User: The target is an EVE domain-containing protein from Microbacteriaceae.

Target sequence: MAIRYWLIVQPLDRARELVELGAAQVPRGDREPLDRMRPADGVVLYCPRTSNPDGEPLRAAVQAGRVVSEEPYQAGTPGRSPWRVDVDWLPEARIAPIRPLRDLLELTRSTAFWGERLRPGWVELSRRDFEILEDAVRRPAPDPSRFMLRALRDRPAGEGPADPGADRPRLIR

Starting minibinder: QLRRFTRADHQRFLAEFEADLRRKGQDPDDLPDQFGNNPRYEREKAAFLASFLRRYGLRYPRR

The predicted pose of the binder on its target:
Amino acid sequence: MAIRYWLIVQPLDRARELVELGAAQVPRGDREPLDRMRPADGVVLYCPRTSNPDGEPLRAAVQAGRVVSEEPYQAGTPGRSPWRVDVDWLPEARIAPIRPLRDLLELTRSTAFWGERLRPGWVELSRRDFEILEDAVRRPAPDPSRFMLRALRDRPAGEGPADPGADRPRLIR
Amino acid sequence: QLRRFTRADHQRFLAEFEADLRRKGQDPDDLPDQFGNNPRYEREKAAFLASFLRRYGLRYPRR
């Protein structure tokens, strides 16, 4: 079975709630898009704005992870029962604006109106685009202290800040 | 007589609409709000499409 890759649209505030829960859902809470997903599939959270209906434009990827659910489940509170899947999100992620990646991503480079492809609240990504977006959210900002350490030593391999998430317990389920 | 709207016409429409937005000081990277709250953008796009179809003698695209 080939691994598939997905982008899901959410406002940032809901994206952060879902990451804390270790889950994903599409904006309307529908099941059908989630039925396409299988364990080990890649997921990126994309945030066009910080909140809905208020807030500011953001236009950034904010997280990436891997689906761990076999099937979608219905969650939430009485009167609001969205469908979700569980996702193993990156332990640390940064906000990665799309604008600097526009000419690199297959999703965005063919048209200035790439956002219209996102109107359903989700889209399938190529593996290449998932890898670009995952790398972008994984990379920390340059750390000025690393330049001081390099000046004292010749070369550190893997110069980005260490990713301590390999040993951290997952905080959200 | 009106001709069919082709993929090439769609690409031209998008290029001309982008140019129009930039002339008005609007950024095409400002996405329609996927949460359904940009009726001004939708009206502007529809108006530009109608004008485009008239200028090129095209039928509305089928759904």
């Amino acid at each position: 079975m080939a691994i598939r890759y997905w982008l899901i649209v959410q406002p940032l505030d809901r994206a952060r709630e879902l990451v804390e829960l270790g889950a994903a859902q599409v904006p309307r809470g529908d099941r059908e898009p989630l039925d396409r997903m299988r364990p080990a599939d890649g997921v990126v959270l994309y945030c066009p704005r910080t909140s809905n209906p208020d807030g500011e434009p953001l236009r950034a990827a904010v997280q990436a992870g891997r689906v761990v659910s076999e099937e979608p489940y219905q969650a939430g509170t009485p009167g609001r029962s969205p469908w979700r899947v569980d996702v193993d999100w990156l332990p640390e992620a940064r906000i990665a604006p799309i604008r600097p990646l526009r000419d690199l991503l297959e999703l965005t480079r063919s048209t200035a109106f790439w956002g219209e492809r996102l109107r359903p609240g989700w889209v399938e990504l190529s593996r290449r685009d998932f890898e670009i977006l995952e790398d972008a959210v994984r990379r920390p900002a340059p750390d000025p202290s690393r330049f001081m350490l390099r000046a004292l030593r010749d070369r550190p391999a893997g110069e980005g800040p260490a990713d301590p998430g390999a040993d951290r317990p997952r905080l959200i389920r | 007589q009106l001709r069919r709207f082709t993929r090439a016409d769609h690409q031209r429409f998008l290029a001309e609409f982008e140019a129009d937005l930039r002339r008005k000081g609007q950024d095409p990277d400002d996405l329609p709000d996927q949460f359904g709250n940009n009726p001004r953008y939708e009206r502007e796009k529809a108006a530009f499409l109608a004008s485009f179809l008239r200028r090129y003698g095209l039928r509305y695209p089928r759904r």

Reply: All structures and outcomes here are computed predictions, with nothing measured in a lab.

User: What happens with binder changes Phe17 to Ser and Asp33 to Ala?

Reply: Predicted affinity falls, so the start remains the template, the design each round builds on. The first helix loses an aromatic ring and the following loop a charge, but neither design docks reliably enough for contacts to explain the result.

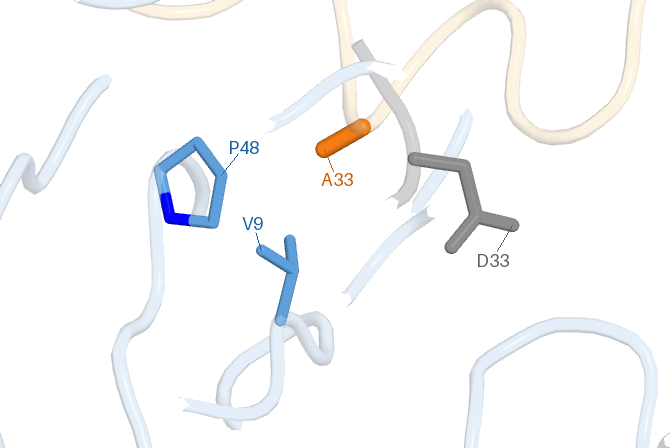
Asp33 to Ala near target Val9 and Pro48, binders superimposed, with the old side chain gray, the new orange and target residues blue. Each close-up shows one of several predicted models, with close polar atoms joined by dashes; the discussion ignores those that don't recur across predictions.

User: What about Phe17 to Leu, Asp30 to Met and Phe35 to Tyr?

Reply: Predicted affinity is about the same, and the template stays. These helix and loop changes leave the binder's placement uncertain.

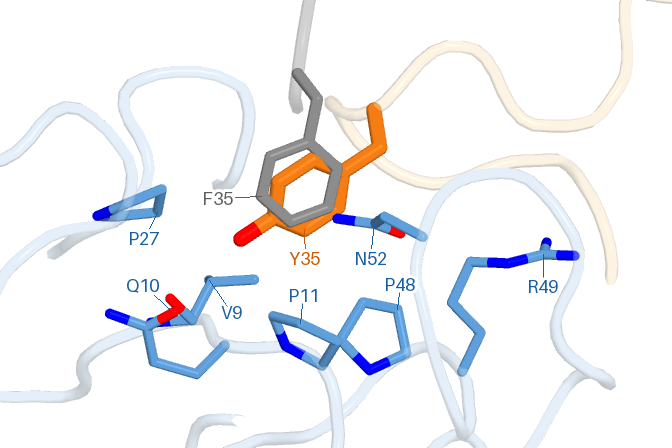
Phe35 to Tyr near target Val9, Pro48 and Asn52.

User: And Phe35 to Ser with Glu42 to Lys?

Reply: The calculation disfavors the pair. The loop loses a ring and a second-helix charge reverses, still with no dependable contacts to interpret.

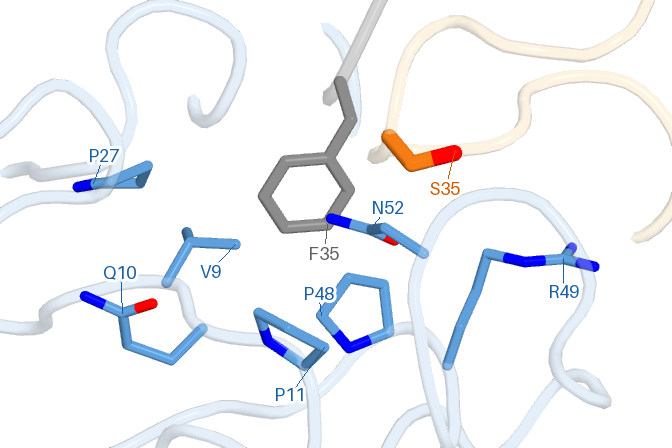
Phe35 to Ser near target Val9, Pro48 and Asn52.

User: Gln34 to Met, Asn37 to Leu and Lys45 to Arg?

Reply: This is a poorer predicted binder. A greasier loop and a different positive side chain in the second helix leave the docking unresolved.

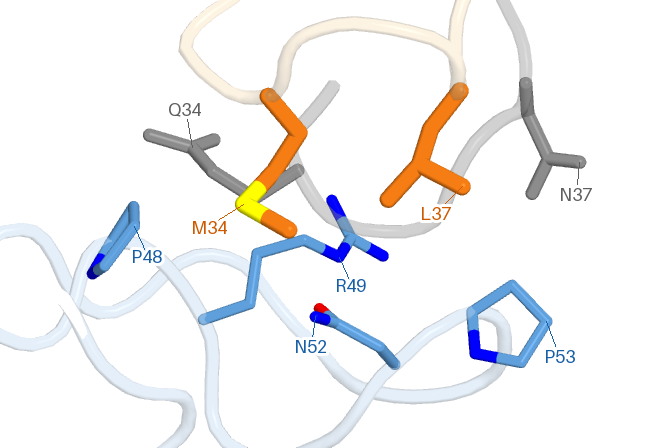
Gln34 to Met and Asn37 to Leu, superimposed near target Pro48 and Asn52.

User: Leu14 to Phe, Asp29 to Glu and Gln34 to Gly?

Reply: Predicted affinity rises, and all three enter the template. A credible complex emerges, with first-helix Phe14 against target Phe113 and Glu116. In the loop, Glu29 lies against target Trp114 and forms a salt bridge with target Arg102, while Gly34's backbone hydrogen-bonds to target Arg119. Aromatic packing and a longer acid's reach may both help, but their effects cannot be separated.

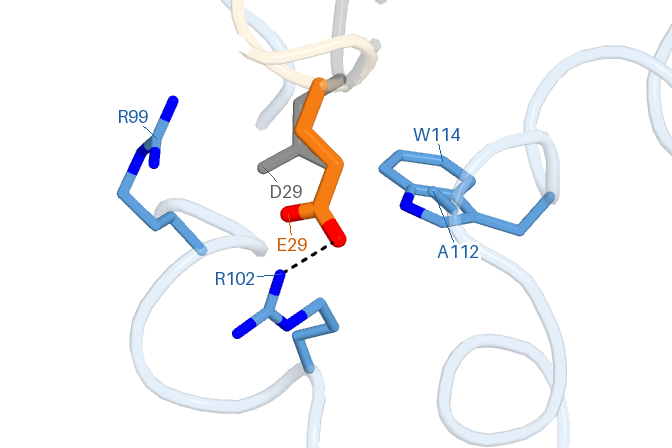
Asp29 to Glu near target Arg99, Arg102 and Trp114.

User: What does a round of Phe14 to Arg, Pro28 to Trp and Asp30 to Trp give?

Reply: It is predicted to bind far worse, with no reliable placement. In the template, Phe14 and loop residue Pro28 rest on target Phe113, while Asp30 pairs with target Arg99. Adding charge and bulk at the nonpolar patch while removing that acid probably spoils the fit.

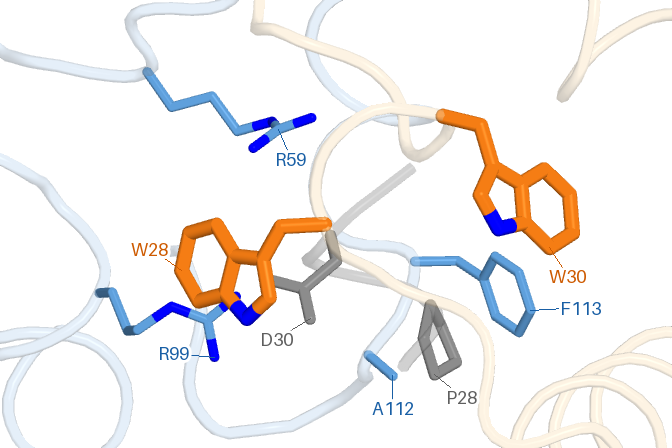
Pro28 to Trp and Asp30 to Trp, overlaid on the template near target Arg99 and Phe113.

User: Leu21 to Met, with Gly34 back to Gln?

Reply: The calculation favors this pair, which joins the template. The binder shifts, and Gln34 trades glycine's backbone hydrogen bond for packing against target Pro48, Gly115 and Leu118. First-helix Met21 meets target Phe113 as leucine does. Fuller loop packing may contribute, though neither change is isolated.

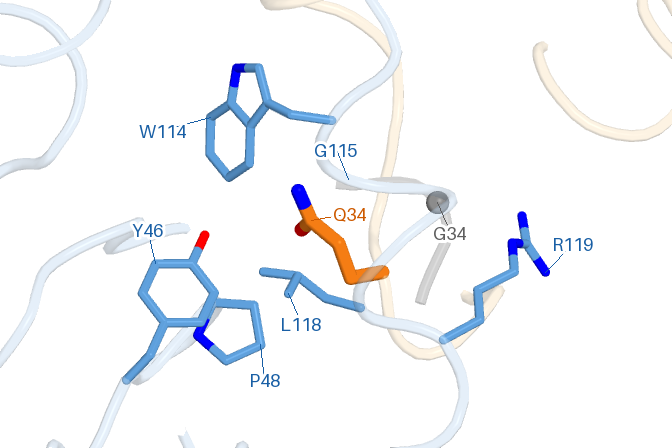
Gly34 to Gln near target Pro48, Gly115 and Leu118.

User: Gln26 to Thr, Gln34 to Gly and Asn37 to Phe?

Reply: Predicted affinity falls sharply. Gly34 only grazes target Gly115, and position 26 has no lasting contact either way. Phe37 gains packing but cannot make asparagine's hydrogen bond to target Asn52. The binder moves and Glu29 loses its packing on target Trp114, so the new ring apparently fails to offset the losses.

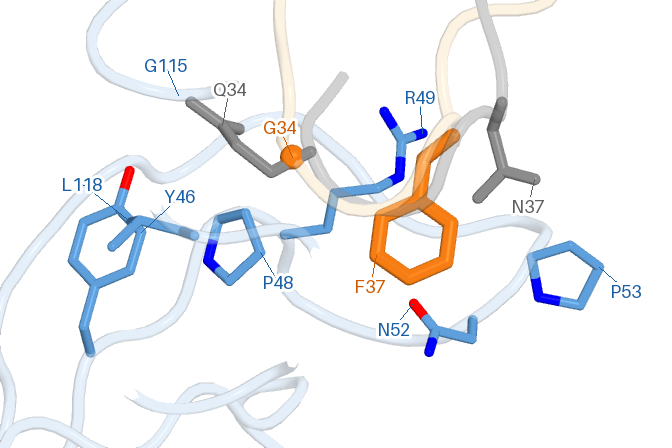
Gln34 to Gly and Asn37 to Phe near target Pro48, Asn52 and Gly115.

User: Gln34 to Gly with Phe35 to Asn?

Reply: A weaker binder is expected. The template's Phe35 covers a broad target patch including Val9, Pro11 and Pro48, whereas both smaller replacements merely brush the surface. The shifted binder gains packing on target Leu171, but Asp33 loses its salt bridge to target Arg49. A looser loop plausibly explains the decline.

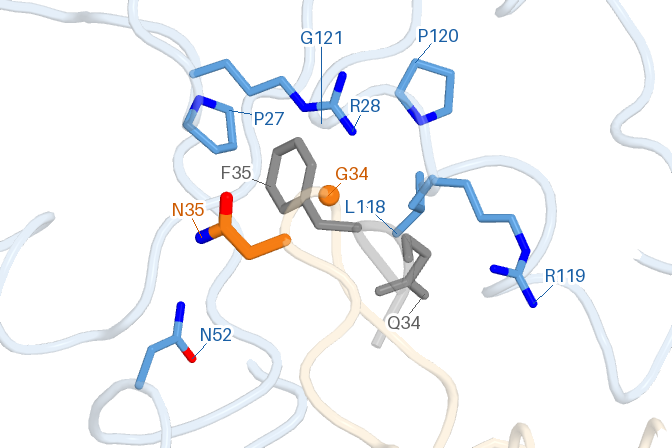
Gln34 to Gly and Phe35 to Asn, superimposed near target Asn52 and Arg119.

User: Asp33 to Gly and Arg40 to Glu?

Reply: This is a much poorer predicted binder, and its docking becomes uncertain. Glycine removes the loop's salt bridge to target Arg49 and adds flexibility, a possible cause. Second-helix Arg40 has no consistent target contact, although reversing its charge could also matter.

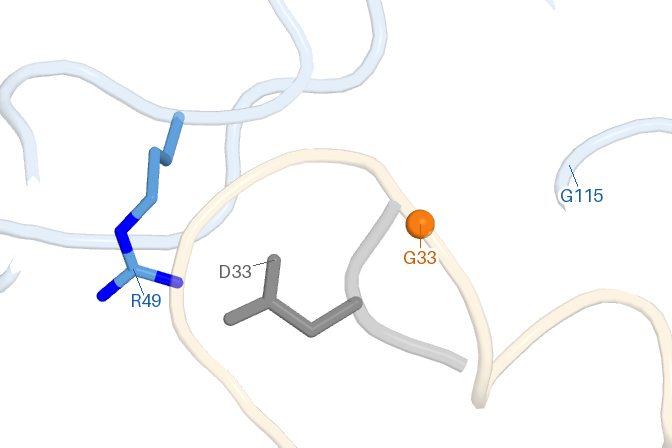
Asp33 to Gly, overlaid on the template near target Arg49 and Gly115.

User: Pro32 to Glu, Gln34 to Gly and Phe35 to Asn?

Reply: This design is predicted to bind better and becomes the template. Where Pro32 only skims target Arg59, Glu32 packs along target Gly115 and Glu116 and forms a salt bridge with target Arg119. In the repositioned loop, Gly34 touches lightly, Asn35 hydrogen-bonds to target Asn52, and Asp33 exchanges target Arg49 for Arg59 and Tyr46.

The other two changes are disfavored without Glu32, so it makes the difference in this setting, probably by supplying a complementary charge and perhaps by freeing the backbone from proline.

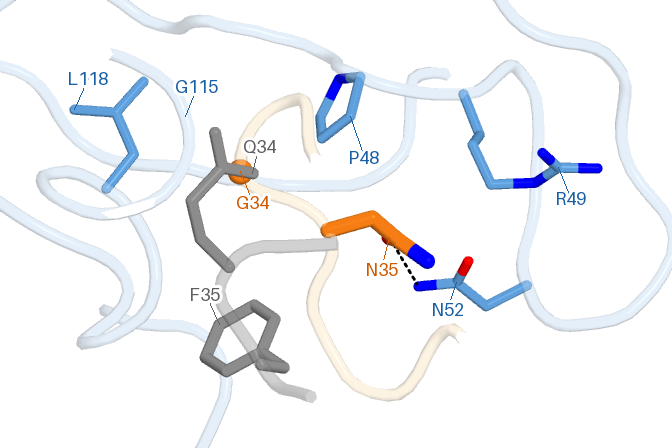
Gln34 to Gly and Phe35 to Asn, superimposed near target Pro48, Asn52 and Gly115.

User: How does a round of Asp9 to Ala and Asp30 to Gln fare?

Reply: The calculation strongly disfavors it. First-helix position 9 has no stable contact in either form. Gln30 keeps the backbone hydrogen bond to target Arg59 but, being neutral, loses the salt bridges to target Arg59 and Arg99. The binder shifts and Asp33 also loses its hold on target Arg59, suggesting these acids anchor the loop together.

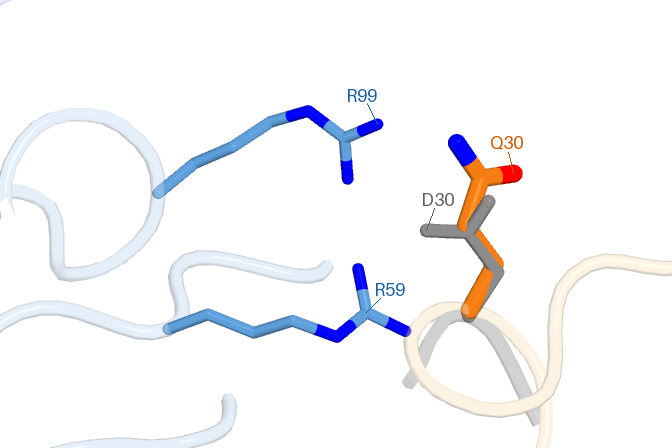
Asp30 to Gln near target Arg59 and Arg99.

User: Gln1 to Met, Asp20 to Phe and Asp30 to Gln?

Reply: Again, predicted affinity falls steeply. Binder positions 1 and 20 make no persistent contact before or after. The salt bridges from positions 30 and 33 vanish, and binder Lys45 comes near the similarly charged target Arg119. The repeated pattern points to Asp30's charge without proving it.

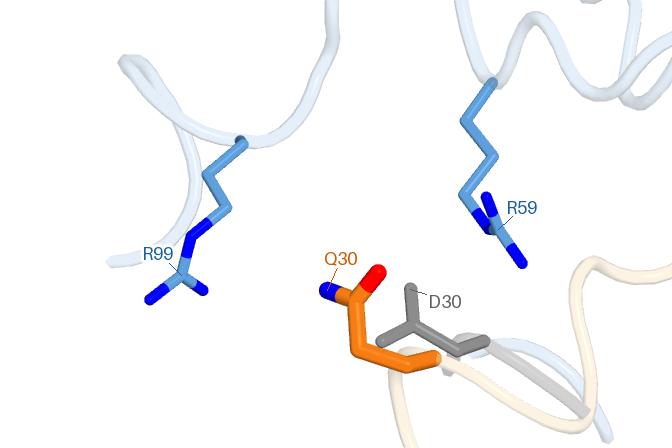
Asp30 to Gln beside target Arg59 and Arg99.

User: Arg4 to Pro, Asp30 to Gln and Asp33 to Gly?

Reply: This is expected to be a far weaker binder, with no trustworthy placement. Arg4, near the binder's beginning, has no regular target partner, so removing both acids facing target Arg59 seems the likelier cause.

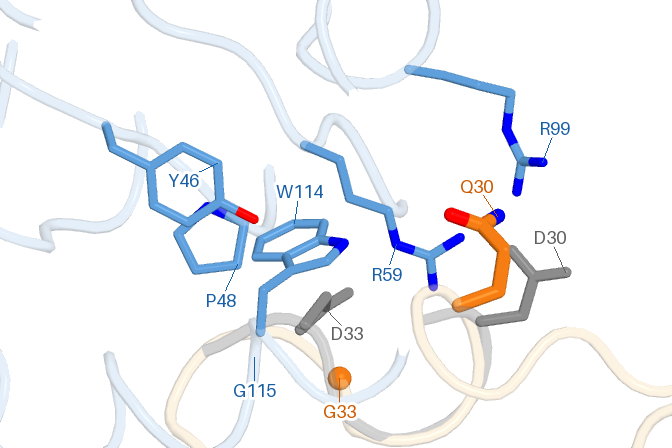
Asp30 to Gln and Asp33 to Gly, overlaid on the template near target Tyr46, Arg59 and Arg99.

User: His10 to Glu with Asp33 to Gly?

Reply: It is predicted to bind much worse. First-helix Glu10, like histidine, hydrogen-bonds to the backbone of the target's tail. Gly33 loses the salt bridge to target Arg59, and Glu32 loses its own to target Arg119. New backbone hydrogen bonds form along the loop but seem a poor substitute for those charge pairs.

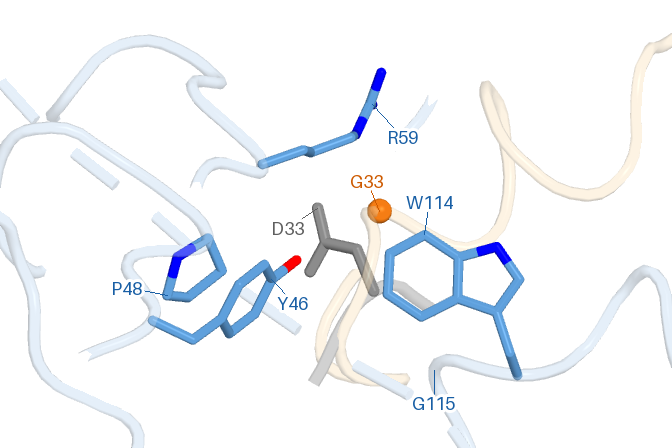
Asp33 to Gly near target Tyr46, Pro48 and Arg59.

User: Arg7 to Trp and Asn35 to Trp?

Reply: Predicted affinity falls a long way, and the binder has no settled position. Replacing first-helix Arg7 should relieve repulsion from target Arg168, but replacing Asn35 removes its hydrogen bond to target Asn52. Phenylalanine fits there in an earlier template, so tryptophan may be too large for this loop arrangement, though either change could be responsible.

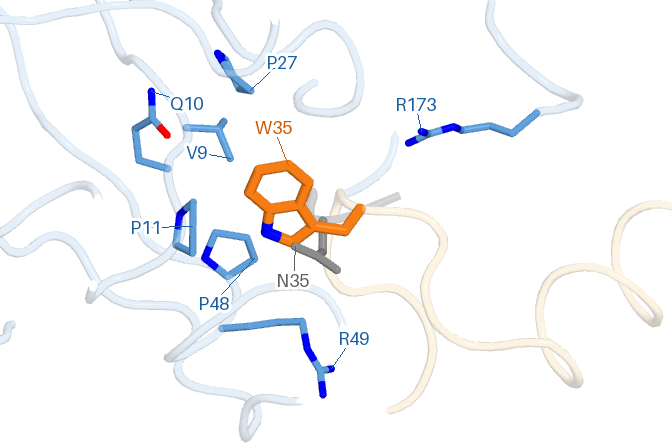
Asn35 to Trp near target Val9, Pro48 and Arg49.

User: Ala19 to Arg, with Met21 back to Leu?

Reply: This is a better predicted binder and becomes the template. Both sit in the first helix, where position 19 has no sustained target contact and position 21 rests on target Phe113 either way. The contacts do not explain the gain.

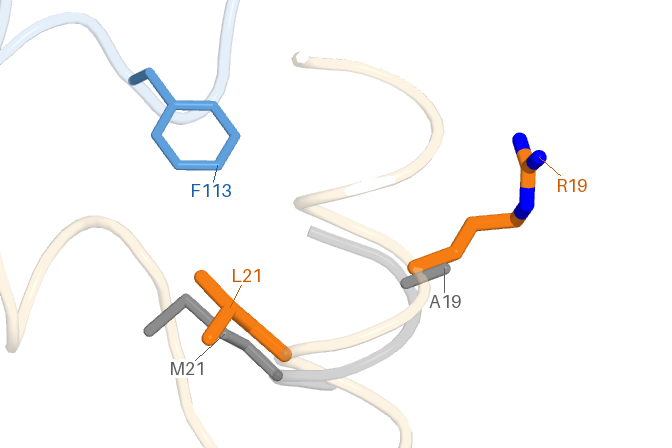
Met21 to Leu and Ala19 to Arg, with target Phe113.

User: Which design is best overall, and what does this target want?

Reply: The latest template is best, and is predicted to bind far better than the start. It carries Leu14 to Phe, Ala19 to Arg, Asp29 to Glu, Pro32 to Glu, Gln34 to Gly and Phe35 to Asn.

Final sequence: QLRRFTRADHQRFFAEFERDLRRKGQDPEDLEDGNGNNPRYEREKAAFLASFLRRYGLRYPRR

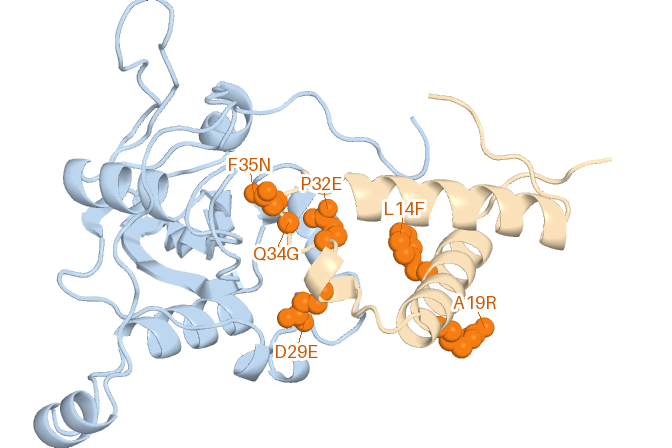
The final complex, with the target pale blue, the binder pale orange and side chains that differ from the start as orange spheres.

The predictions favor an acidic binder loop facing the target's arginines. Binder Asp27 pairs with target Arg99, Glu29 with Arg99 and Arg102, Asp30 and Asp33 with Arg59, and Glu32 with Arg119. From the second helix, Glu42 also pairs with target Arg119, while Tyr41 and Lys45 make polar contacts with target Glu116.

The favored design also covers the target's nonpolar patches with aromatic and aliphatic side chains. Binder Phe14, Phe17, Leu21 and Pro28 gather around target Phe113, and binder Phe5, Phe13, Phe14, Leu49 and Tyr60 around target Leu171. Many of these roles rest on modelled contacts alone.

Binder positions 34 and 35 depend on context: glycine and a small polar asparagine are favored together only alongside Glu32. The calculation disfavors combinations that remove the charge of Asp30 or Asp33, put arginine at position 14, or bring tryptophan into loop positions 28, 30 or 35.